A tryptophan on a helix is the landmark of our site on the DUF4440 domain-containing protein from Actinomycetes. Around it lies a mix of charged, polar and hydrophobic side chains, and facing it is an 80-residue minibinder. Every structure and outcome here is predicted by computation, and none is measured in an experiment.

The target: MSTTDRVAAGPAVDDPAVHAEVAAAFARYEAALVAGDQAVLNESFWASPDTVRFGIADHQQGIDELRAWRATQGPLDGRDTHDTRITTFGTDTAVVTTLFRYPGRPVVGRQSQTWVRMSVGWRIVSAHVSEIGSAST

The starting binder: MFSKKEKKKIFKKAIKEFKKYFKEEGLKELKEEDFKKLKLVPISDNKAVVNLYVDDDKYQAYFTIKGDDWTVLVSEGRNG

The predicted pose of the binder on its target:
Amino acid sequence: MSTTDRVAAGPAVDDPAVHAEVAAAFARYEAALVAGDQAVLNESFWASPDTVRFGIADHQQGIDELRAWRATQGPLDGRDTHDTRITTFGTDTAVVTTLFRYPGRPVVGRQSQTWVRMSVGWRIVSAHVSEIGSAST
Amino acid sequence: MFSKKEKKKIFKKAIKEFKKYFKEEGLKELKEEDFKKLKLVPISDNKAVVNLYVDDDKYQAYFTIKGDDWTVLVSEGRNG
């Protein structure tokens, strides 16, 4: 096989314009988490029965469970994110990972999100949140 | 969504799990007055959240129920 065959092997990675779009969507979502802006948080998730969130202590399957669960949540005051990484694939898919913590808590949170550009904009289709528990103080 | 009997069982289990969580985390001993305002919020036909407020902090018990298989986990209300 020639190395000059057509480029059908994979998508463009980290196109600057696409990356910027996802970064803005992620920043908007994170600000909404801190503020407890449930409208923005619910809008950020894909409105589908196939949307999934694995939380630190729970699991929501589908947008209806996500919305009902979100209604039980408040602002995440003091949430501090760091080491955020965004990778885009083609024009319509991205993975965002970040670490997070709260002041005075000795655990490190980890969040992984898959974002897809839907007809209505970028939406989280899958999310996973975990903590590394402290074995001792 | 949840029957009256199911809700009673959920509250009873939630109180037990909150007491366990507070003991394991080295937090204060929970008293009867701490549970007077527990609220169950249904998520789906088999999932619920029970909210507990102690001082200025929020704690949540997350229930997933499939027949006799009950999963209950407690977290401080930062499960974002």
């Amino acid at each position: 096989m020639s190395t000059t065959d057509r480029v059908a092997a994979g998508p463009a990675v980290d196109d600057p314009a696409v990356h910027a779009e996802v970064a803005a969507a992620f920043a908007r979502y994170e600000a909404a988490l801190v503020a407890g802006d449930q409208a923005v948080l619910n809008e950020s998730f894909w409105a589908s029965p196939d949307t999934v969130r694995f939380g630190i202590a729970d699991h929501q399957q589908g947008i209806d469970e996500l919305r009902a669960w979100r209604a039980t949540q408040g602002p995440l005051d003091g949430r501090d994110t760091h080491d955020t990484r965004i990778t885009t694939f083609g024009t319509d898919t991205a993975v965002v990972t970040t670490l997070f913590r709260y002041p005075g808590r000795p655990v490190v949170g980890r969040q992984s999100q898959t974002w897809v550009r839907m007809s209505v904009g970028w939406r989280i289709v899958s999310a996973h949140v975990s903590e590394i528990g402290s074995a001792s103080t | 969504m949840f029957s009256k009997k199911e809700k009673k069982k959920i509250f009873k289990k939630a109180i037990k799990e909150f007491k366990k969580y507070f003991k394991e985390e080295g937090l204060k001993e929970l008293k009867e007055e701490d549970f007077k305002k527990l609220k169950l919020v249904p998520i789906s036909d088999n999932k619920a959240v029970v909210n507990l407020y102690v001082d200025d902090d929020k704690y949540q018990a997350y229930f997933t129920i499939k027949g006799d298989d009950w999963t209950v986990l407690v977290s401080e209300g930062r499960n974002g």

The binder lays four strands against the target, covering the helix that carries Glu65, Trp69 and Thr72 and the loop at Ala57, while its tail reaches toward the target's Arg53. Each candidate is made from the current lead, the best design so far. Substituted residues always belong to the binder, and the residues they contact belong to the target.

We begin on the fourth strand, where leucine 73 rests against the target's Ala57. Would you keep leucine 73 to valine or drop it?

Result: Keep it; predicted binding improves, and this becomes the current lead. Valine still meets Ala57, and the binder's Tyr62 gains a hydrogen bond to the target's Gln73. A shorter side chain that favors strands may seat the sheet more comfortably.

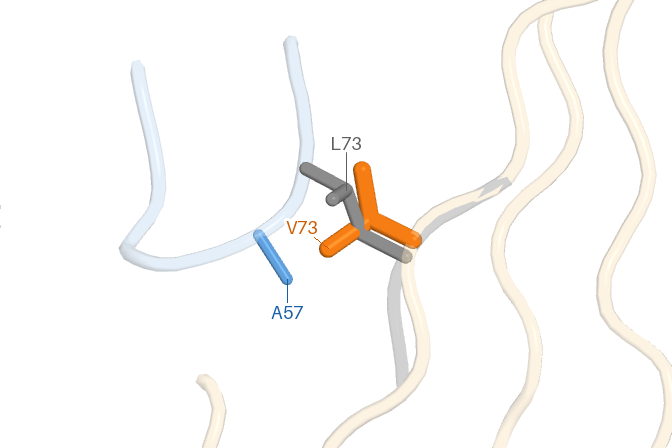
Leucine 73 to valine beside Ala57, with the old side chain gray, the new one orange and the target blue. Throughout, dashed lines are the polar contacts of just the one model drawn; the text follows the consensus of the predictions, so the two can differ.

Isoleucine 43 lies against the target's Glu65, Ala68 and Trp69, lysine 58 hydrogen-bonds to the Thr72 backbone, and tyrosine 62 contacts Ala57, Asp58 and Gln73. Is it neutral to combine three strand substitutions, isoleucine 43 to alanine, lysine 58 to tyrosine and tyrosine 62 to phenylalanine?

Result: No, it is predicted to be severely detrimental. The binder cannot be placed reliably on the target, so we have no new contacts to read and cannot blame any one substitution.

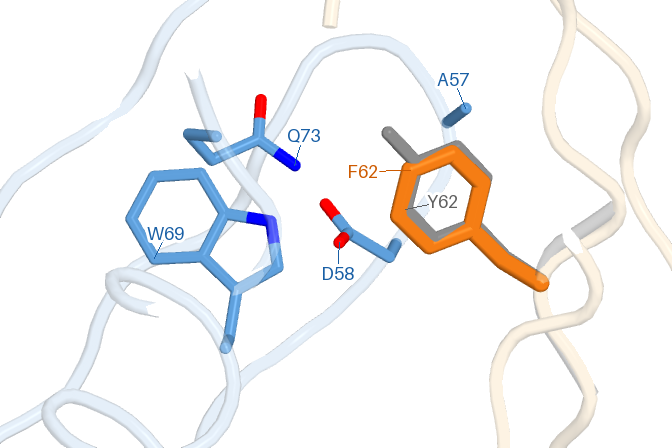
Tyrosine 62 to phenylalanine, laid onto the earlier design's pose, with the target's Ala57, Asp58, Trp69 and Gln73.

On the second strand, valine 49 touches the target's Thr72. Does valine 49 to phenylalanine reduce the binder's hold?

Result: Yes, the predicted hold is greatly reduced. The ring meets Asp58 and Trp69 instead, and although the binder's Tyr62 gains a hydrogen bond, its Ser44 and Gln60 each lose one. The extra bulk probably displaces the sheet.

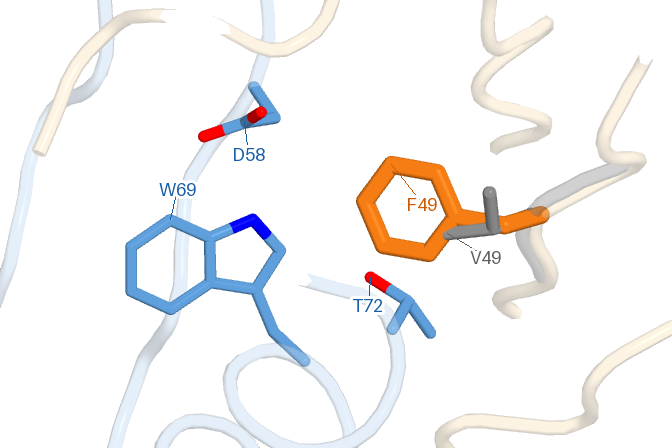
Valine 49 to phenylalanine among the target's Asp58, Trp69 and Thr72.

Isoleucine 43, on the first strand, spans the target's Glu65, Ala68 and Trp69. Would you keep isoleucine 43 to phenylalanine or drop it?

Result: Drop it; modelled binding suffers badly. The ring retains Ala68 and Trp69 but leaves Glu65, and the binder's Ser44 loses its hydrogen bond to that glutamate. Despite new bonds elsewhere, an aromatic seems too large against this helix.

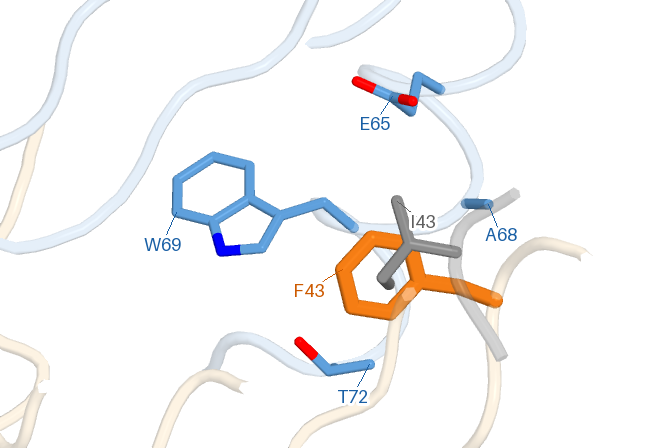
Isoleucine 43 to phenylalanine with the target's Glu65, Ala68, Trp69 and Thr72.

Serine 75, on the fourth strand, only grazes the target's Ala57. Is serine 75 to valine neutral as far as binding goes?

Result: Yes, about neutral in the prediction, so the current lead stays. Valine settles against Ala57 and the binder's Tyr62 picks up Trp69, yet these added contacts bring no clear benefit.

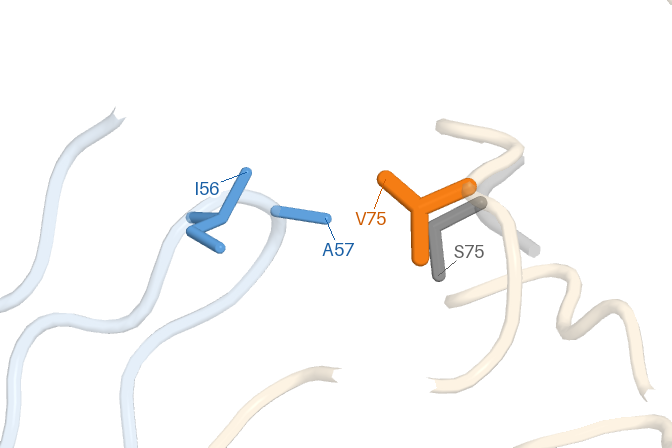
Serine 75 to valine near the target's Ile56 and Ala57.

Take the same serine, with its glancing contact to Ala57. Does serine 75 to glycine loosen the hold?

Result: No, the computed hold is essentially unaffected, and serine stays. Glycine has no lasting contact, and the binder's tail gains backbone hydrogen bonds while its Tyr62 loses one. This side chain apparently contributes little.

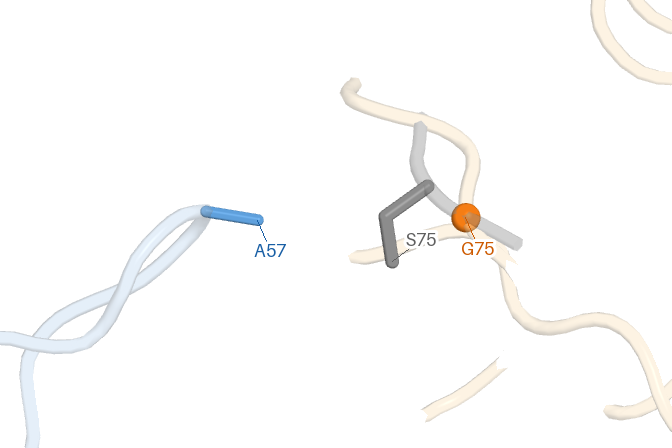
Serine 75 to glycine beside the target's Ala57.

Glycine 80 ends the binder's chain, brushing the target's Leu33, Arg53, Trp69, Leu76 and Val129. Would you keep glycine 80 to glutamate or drop it?

Result: Keep it; binding is predicted to improve, and this is now the current lead. Glutamate forms a salt bridge with Arg53, lies against Ile56 and Val129, and hydrogen-bonds to the Ile56 backbone, while its own backbone bonds to Tyr29 and Arg70. It plausibly fills spare room while pairing with a positive charge.

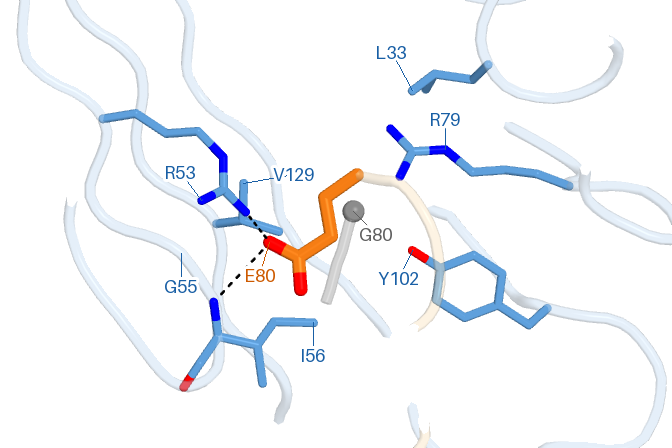
Glycine 80 to glutamate with the target's Leu33, Arg53, Ile56 and Val129.

In the tail, glutamate 76 makes a salt bridge with the target's Arg105. Is glutamate 76 to proline a neutral change?

Result: No, it is detrimental to predicted binding. Proline touches Arg105 without pairing charges, and the contacts of the binder's Asn79 rearrange. The cost could come from the missing bridge or from proline constraining the backbone, and this candidate alone cannot separate them.

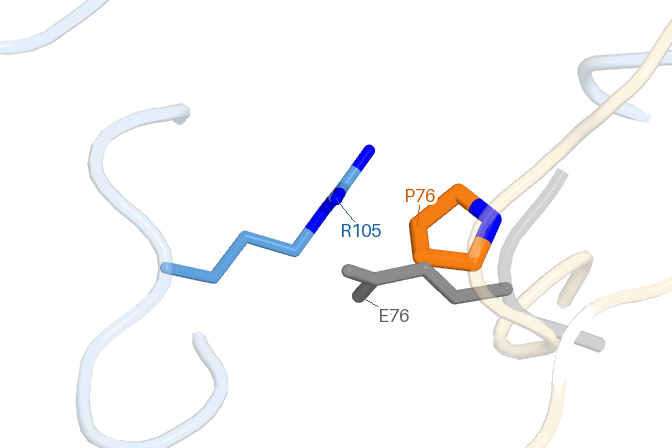
Glutamate 76 to proline beside the target's Arg105.

Start again from that glutamate paired with Arg105. May I ask whether glutamate 76 to glutamine reduces the hold?

Result: No, the expected hold is about the same, and the current lead stands. Glutamine makes no persistent contact, so the salt bridge looks dispensable. That points to backbone constraint as the likelier trouble with proline.

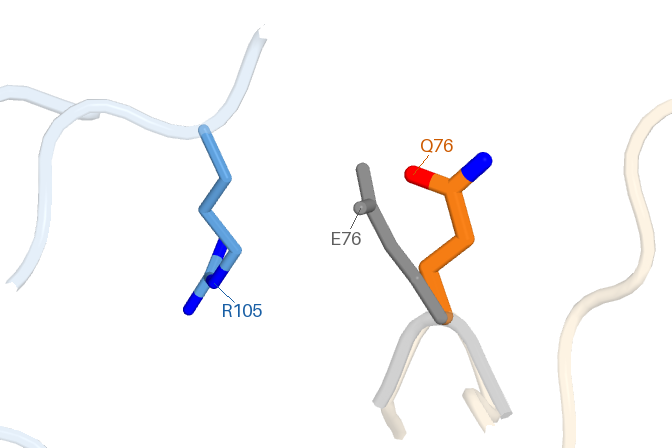
Glutamate 76 to glutamine beside the target's Arg105.

Glutamate 80 pairs with the target's Arg53 and hydrogen-bonds to Tyr29, Ile56 and Arg70. Would you keep glutamate 80 to methionine or drop it?

Result: Drop it; computed binding suffers. Methionine nestles against Tyr29, Leu33, Gln111 and Val129, and its backbone bonds to Arg53, but the salt bridge is gone. Hydrophobic contact seems an inadequate replacement for the polar network.

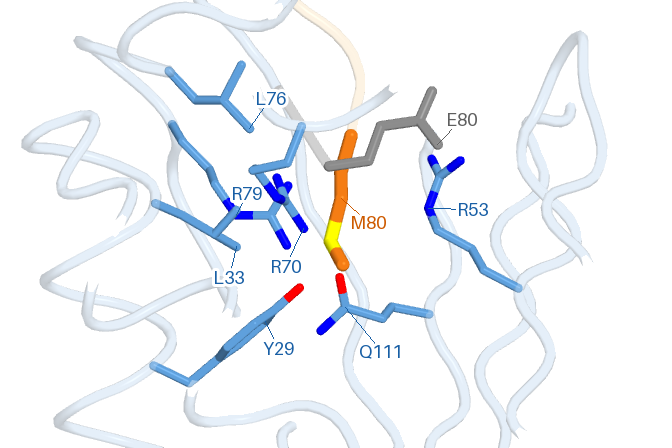
Glutamate 80 to methionine among the target's Tyr29, Leu33, Arg53 and Gln111.

The binder's glutamate 6 and aspartate 34 sit on its helices without steady contacts, while arginine 78 in the tail leans on the target's Tyr102, near the similarly charged Arg105. Is it neutral to combine glutamate 6 to glutamine, aspartate 34 to glutamate and arginine 78 to lysine?

Result: No, it is predicted to be beneficial, and all three enter the current lead. Lysine rests on Leu76 and Tyr102, the helix positions still make no steady contact, and the binder's Tyr62 trades Ala57 for His59, Gln60 and Trp69. Less repulsion from Arg105 is a reasonable guess, but no candidate tests the lysine alone.

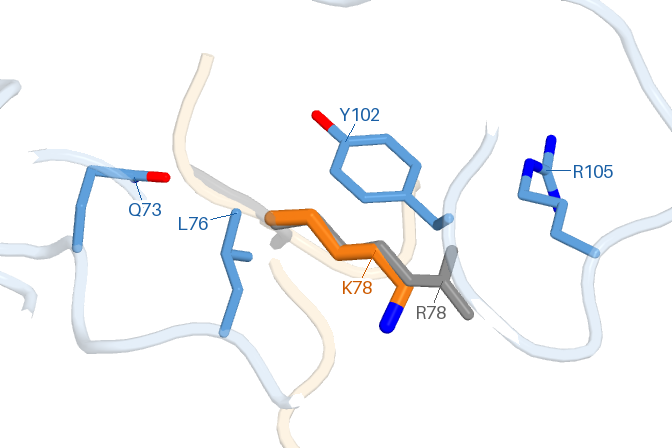
Arginine 78 to lysine with the target's Gln73, Leu76, Tyr102 and Arg105.

On the third strand, the binder's glutamine 60 hydrogen-bonds to the target's Gln73 and to both backbone and side chain of Thr72. Does glutamine 60 to asparagine weaken the hold?

Result: Yes, the modelled hold is reduced. Asparagine keeps only the bond to the Thr72 backbone. It offers the same amide on an arm one carbon shorter, so reach is probably what matters.

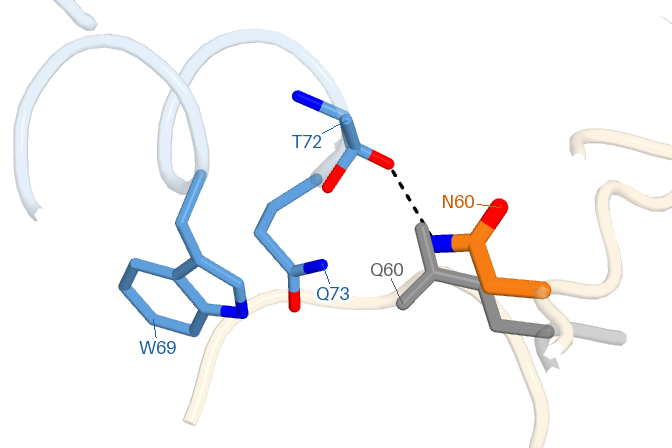
Glutamine 60 to asparagine with the target's Trp69, Thr72 and Gln73.

Glutamate 80 still bridges to the target's Arg53, though it now also sits near the negatively charged Asp58. Would you keep the reversal, glutamate 80 to glycine, or drop it?

Result: Drop it; predicted binding suffers. Glycine retains just a backbone bond to Tyr29, and the binder's Lys78 and Asn79 let go of Leu76 and Leu33, respectively. Glutamate's contacts appear to outweigh any repulsion.

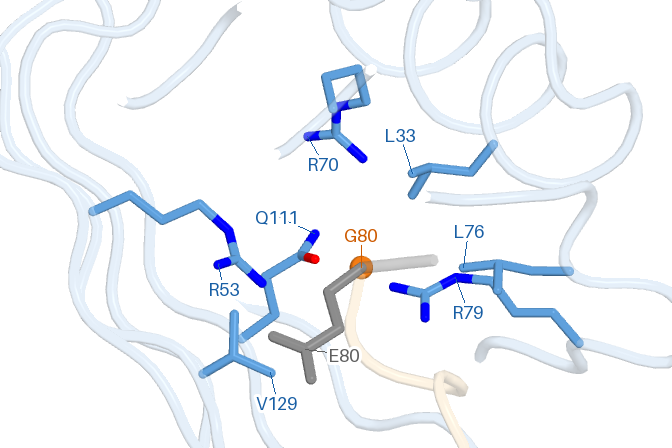
Glutamate 80 to glycine among the target's Leu33, Arg53, Arg70 and Leu76.

Valine 49 touches the target's Thr72, glutamine 60 bonds to Thr72 and Gln73, and asparagine 79 ties the tail to Leu33, Arg70, Gln73, Gly74, Leu76 and Tyr102. Are valine 49 to glutamine, glutamine 60 to histidine and asparagine 79 to threonine neutral together?

Result: No, the prediction is strongly detrimental. Gln49 adds a hydrogen bond to Thr72, but His60 hardly reaches its partners and Thr79 lacks the bonds to the Leu33 and Gly74 backbones. Those losses may add up, though we cannot apportion them.

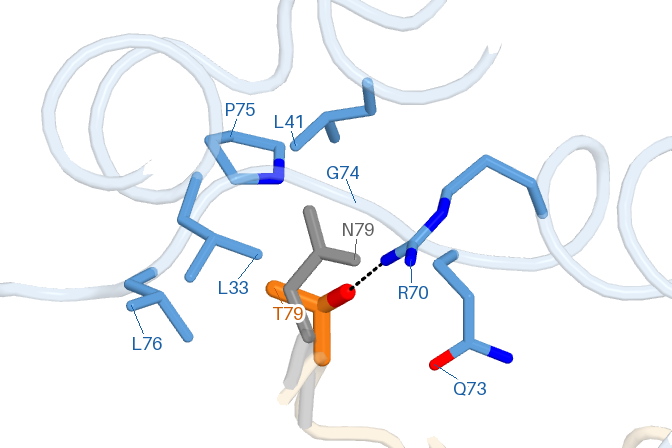
Asparagine 79 to threonine with the target's Leu33, Arg70, Gln73, Gly74 and Leu76.

Glycine 77, in the tail, merely skims the target's Gln73. Does glycine 77 to alanine lessen the hold?

Result: Yes, the predicted hold falls sharply. Alanine skims Gln73 too, while the binder's Gln60 and Asn79 each lose a bond to the target's backbone. The local contact does not explain so large an effect; perhaps the tail needs a bend that glycine adopts most easily.

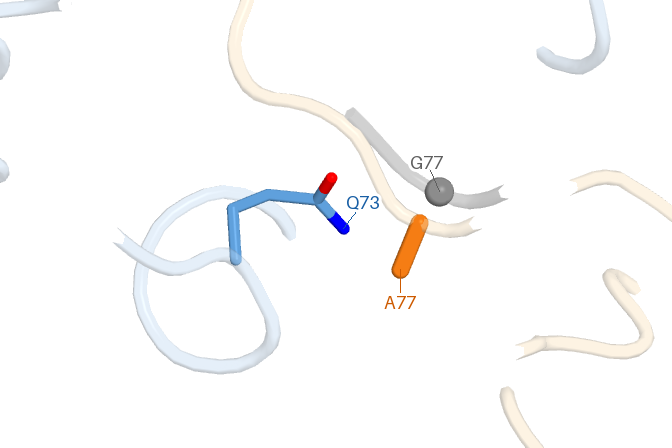
Glycine 77 to alanine beside the target's Gln73.

The binder's lysine 28, in a loop, and aspartate 57, on the third strand, have no regular partners, whereas glutamate 80 engages the target's Arg53 and its surroundings. Would you keep or drop a candidate with lysine 28 to arginine, aspartate 57 to glutamate and glutamate 80 to glycine?

Result: Drop it; binding is expected to suffer. Arg28 and Glu57 find no partners either, and Gly80 keeps only its bond to Tyr29. Since the glycine was harmful alone, it likely accounts for the decline.

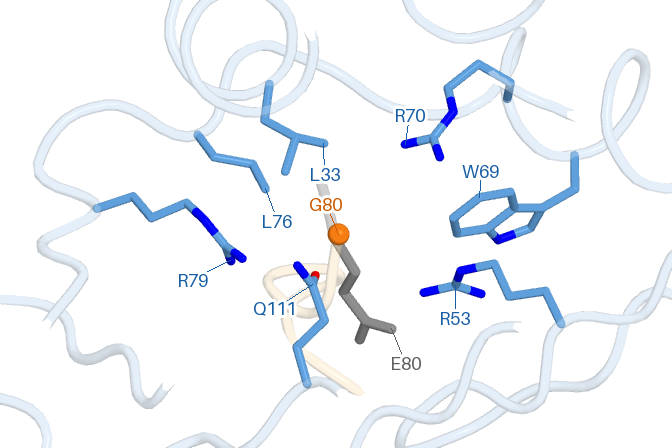
Glutamate 80 to glycine with the target's Leu33, Arg53, Trp69 and Arg70.

Serine 44, on the first strand, hydrogen-bonds to the target's Glu65, tyrosine 62 contacts Asp58, His59, Gln60 and Trp69, and glutamate 80 pairs with Arg53. Is it neutral to combine serine 44 to lysine, tyrosine 62 to proline and glutamate 80 to arginine?

Result: No, it is computed to be highly detrimental, and no dependable bound arrangement emerges. Proline may disrupt the strand and arginine may repel Arg53, but neither effect is isolated.

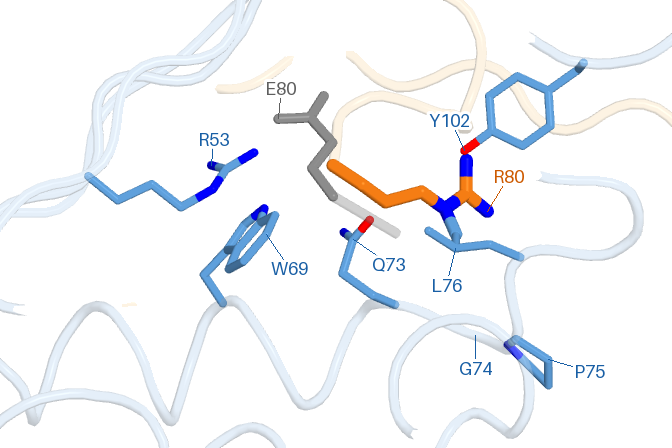
Glutamate 80 to arginine with the target's Arg53, Trp69, Gln73 and Tyr102.

The best design therefore carries leucine 73 to valine, glycine 80 to glutamate, and the trio of glutamate 6 to glutamine, aspartate 34 to glutamate and arginine 78 to lysine. It is predicted to bind far better than the start, with a confidently modelled interface.

Its sequence: MFSKKQKKKIFKKAIKEFKKYFKEEGLKELKEEEFKKLKLVPISDNKAVVNLYVDDDKYQAYFTIKGDDWTVVVSEGKNE

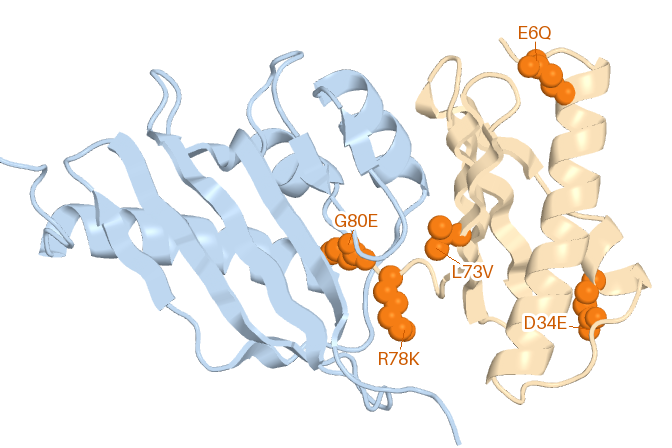
The whole final complex, with the target pale blue, the binder pale orange and the side chains that differ from the start as orange spheres.

So what does this target want? Along the binder's sheet, the predictions favor compact, branched hydrophobic residues: Ile43 against the target's Ala68 and Trp69, Val41 and Val49 against Thr72, and Val73 against Ala57. They also favor a glutamine at binder position 60, long enough to bond with both Thr72 and Gln73. The binder's Ser44, Lys47, Lys58 and Tyr62 supply further polar contacts, though none is tested alone.

In the binder's tail, the predictions favor glycine at 77 and glutamate at 80, facing the target's Arg53. Lys78 and the extensively hydrogen-bonded Asn79 belong to the favored arrangement, on the evidence of combined substitutions only. There is some latitude at 75, and the charge at 76 appears optional. The things to avoid, by these predictions, are bulky rings at 43 or 49, a shorter amide at 60, proline at 76, even a methyl side chain at 77, and giving up the acid at 80.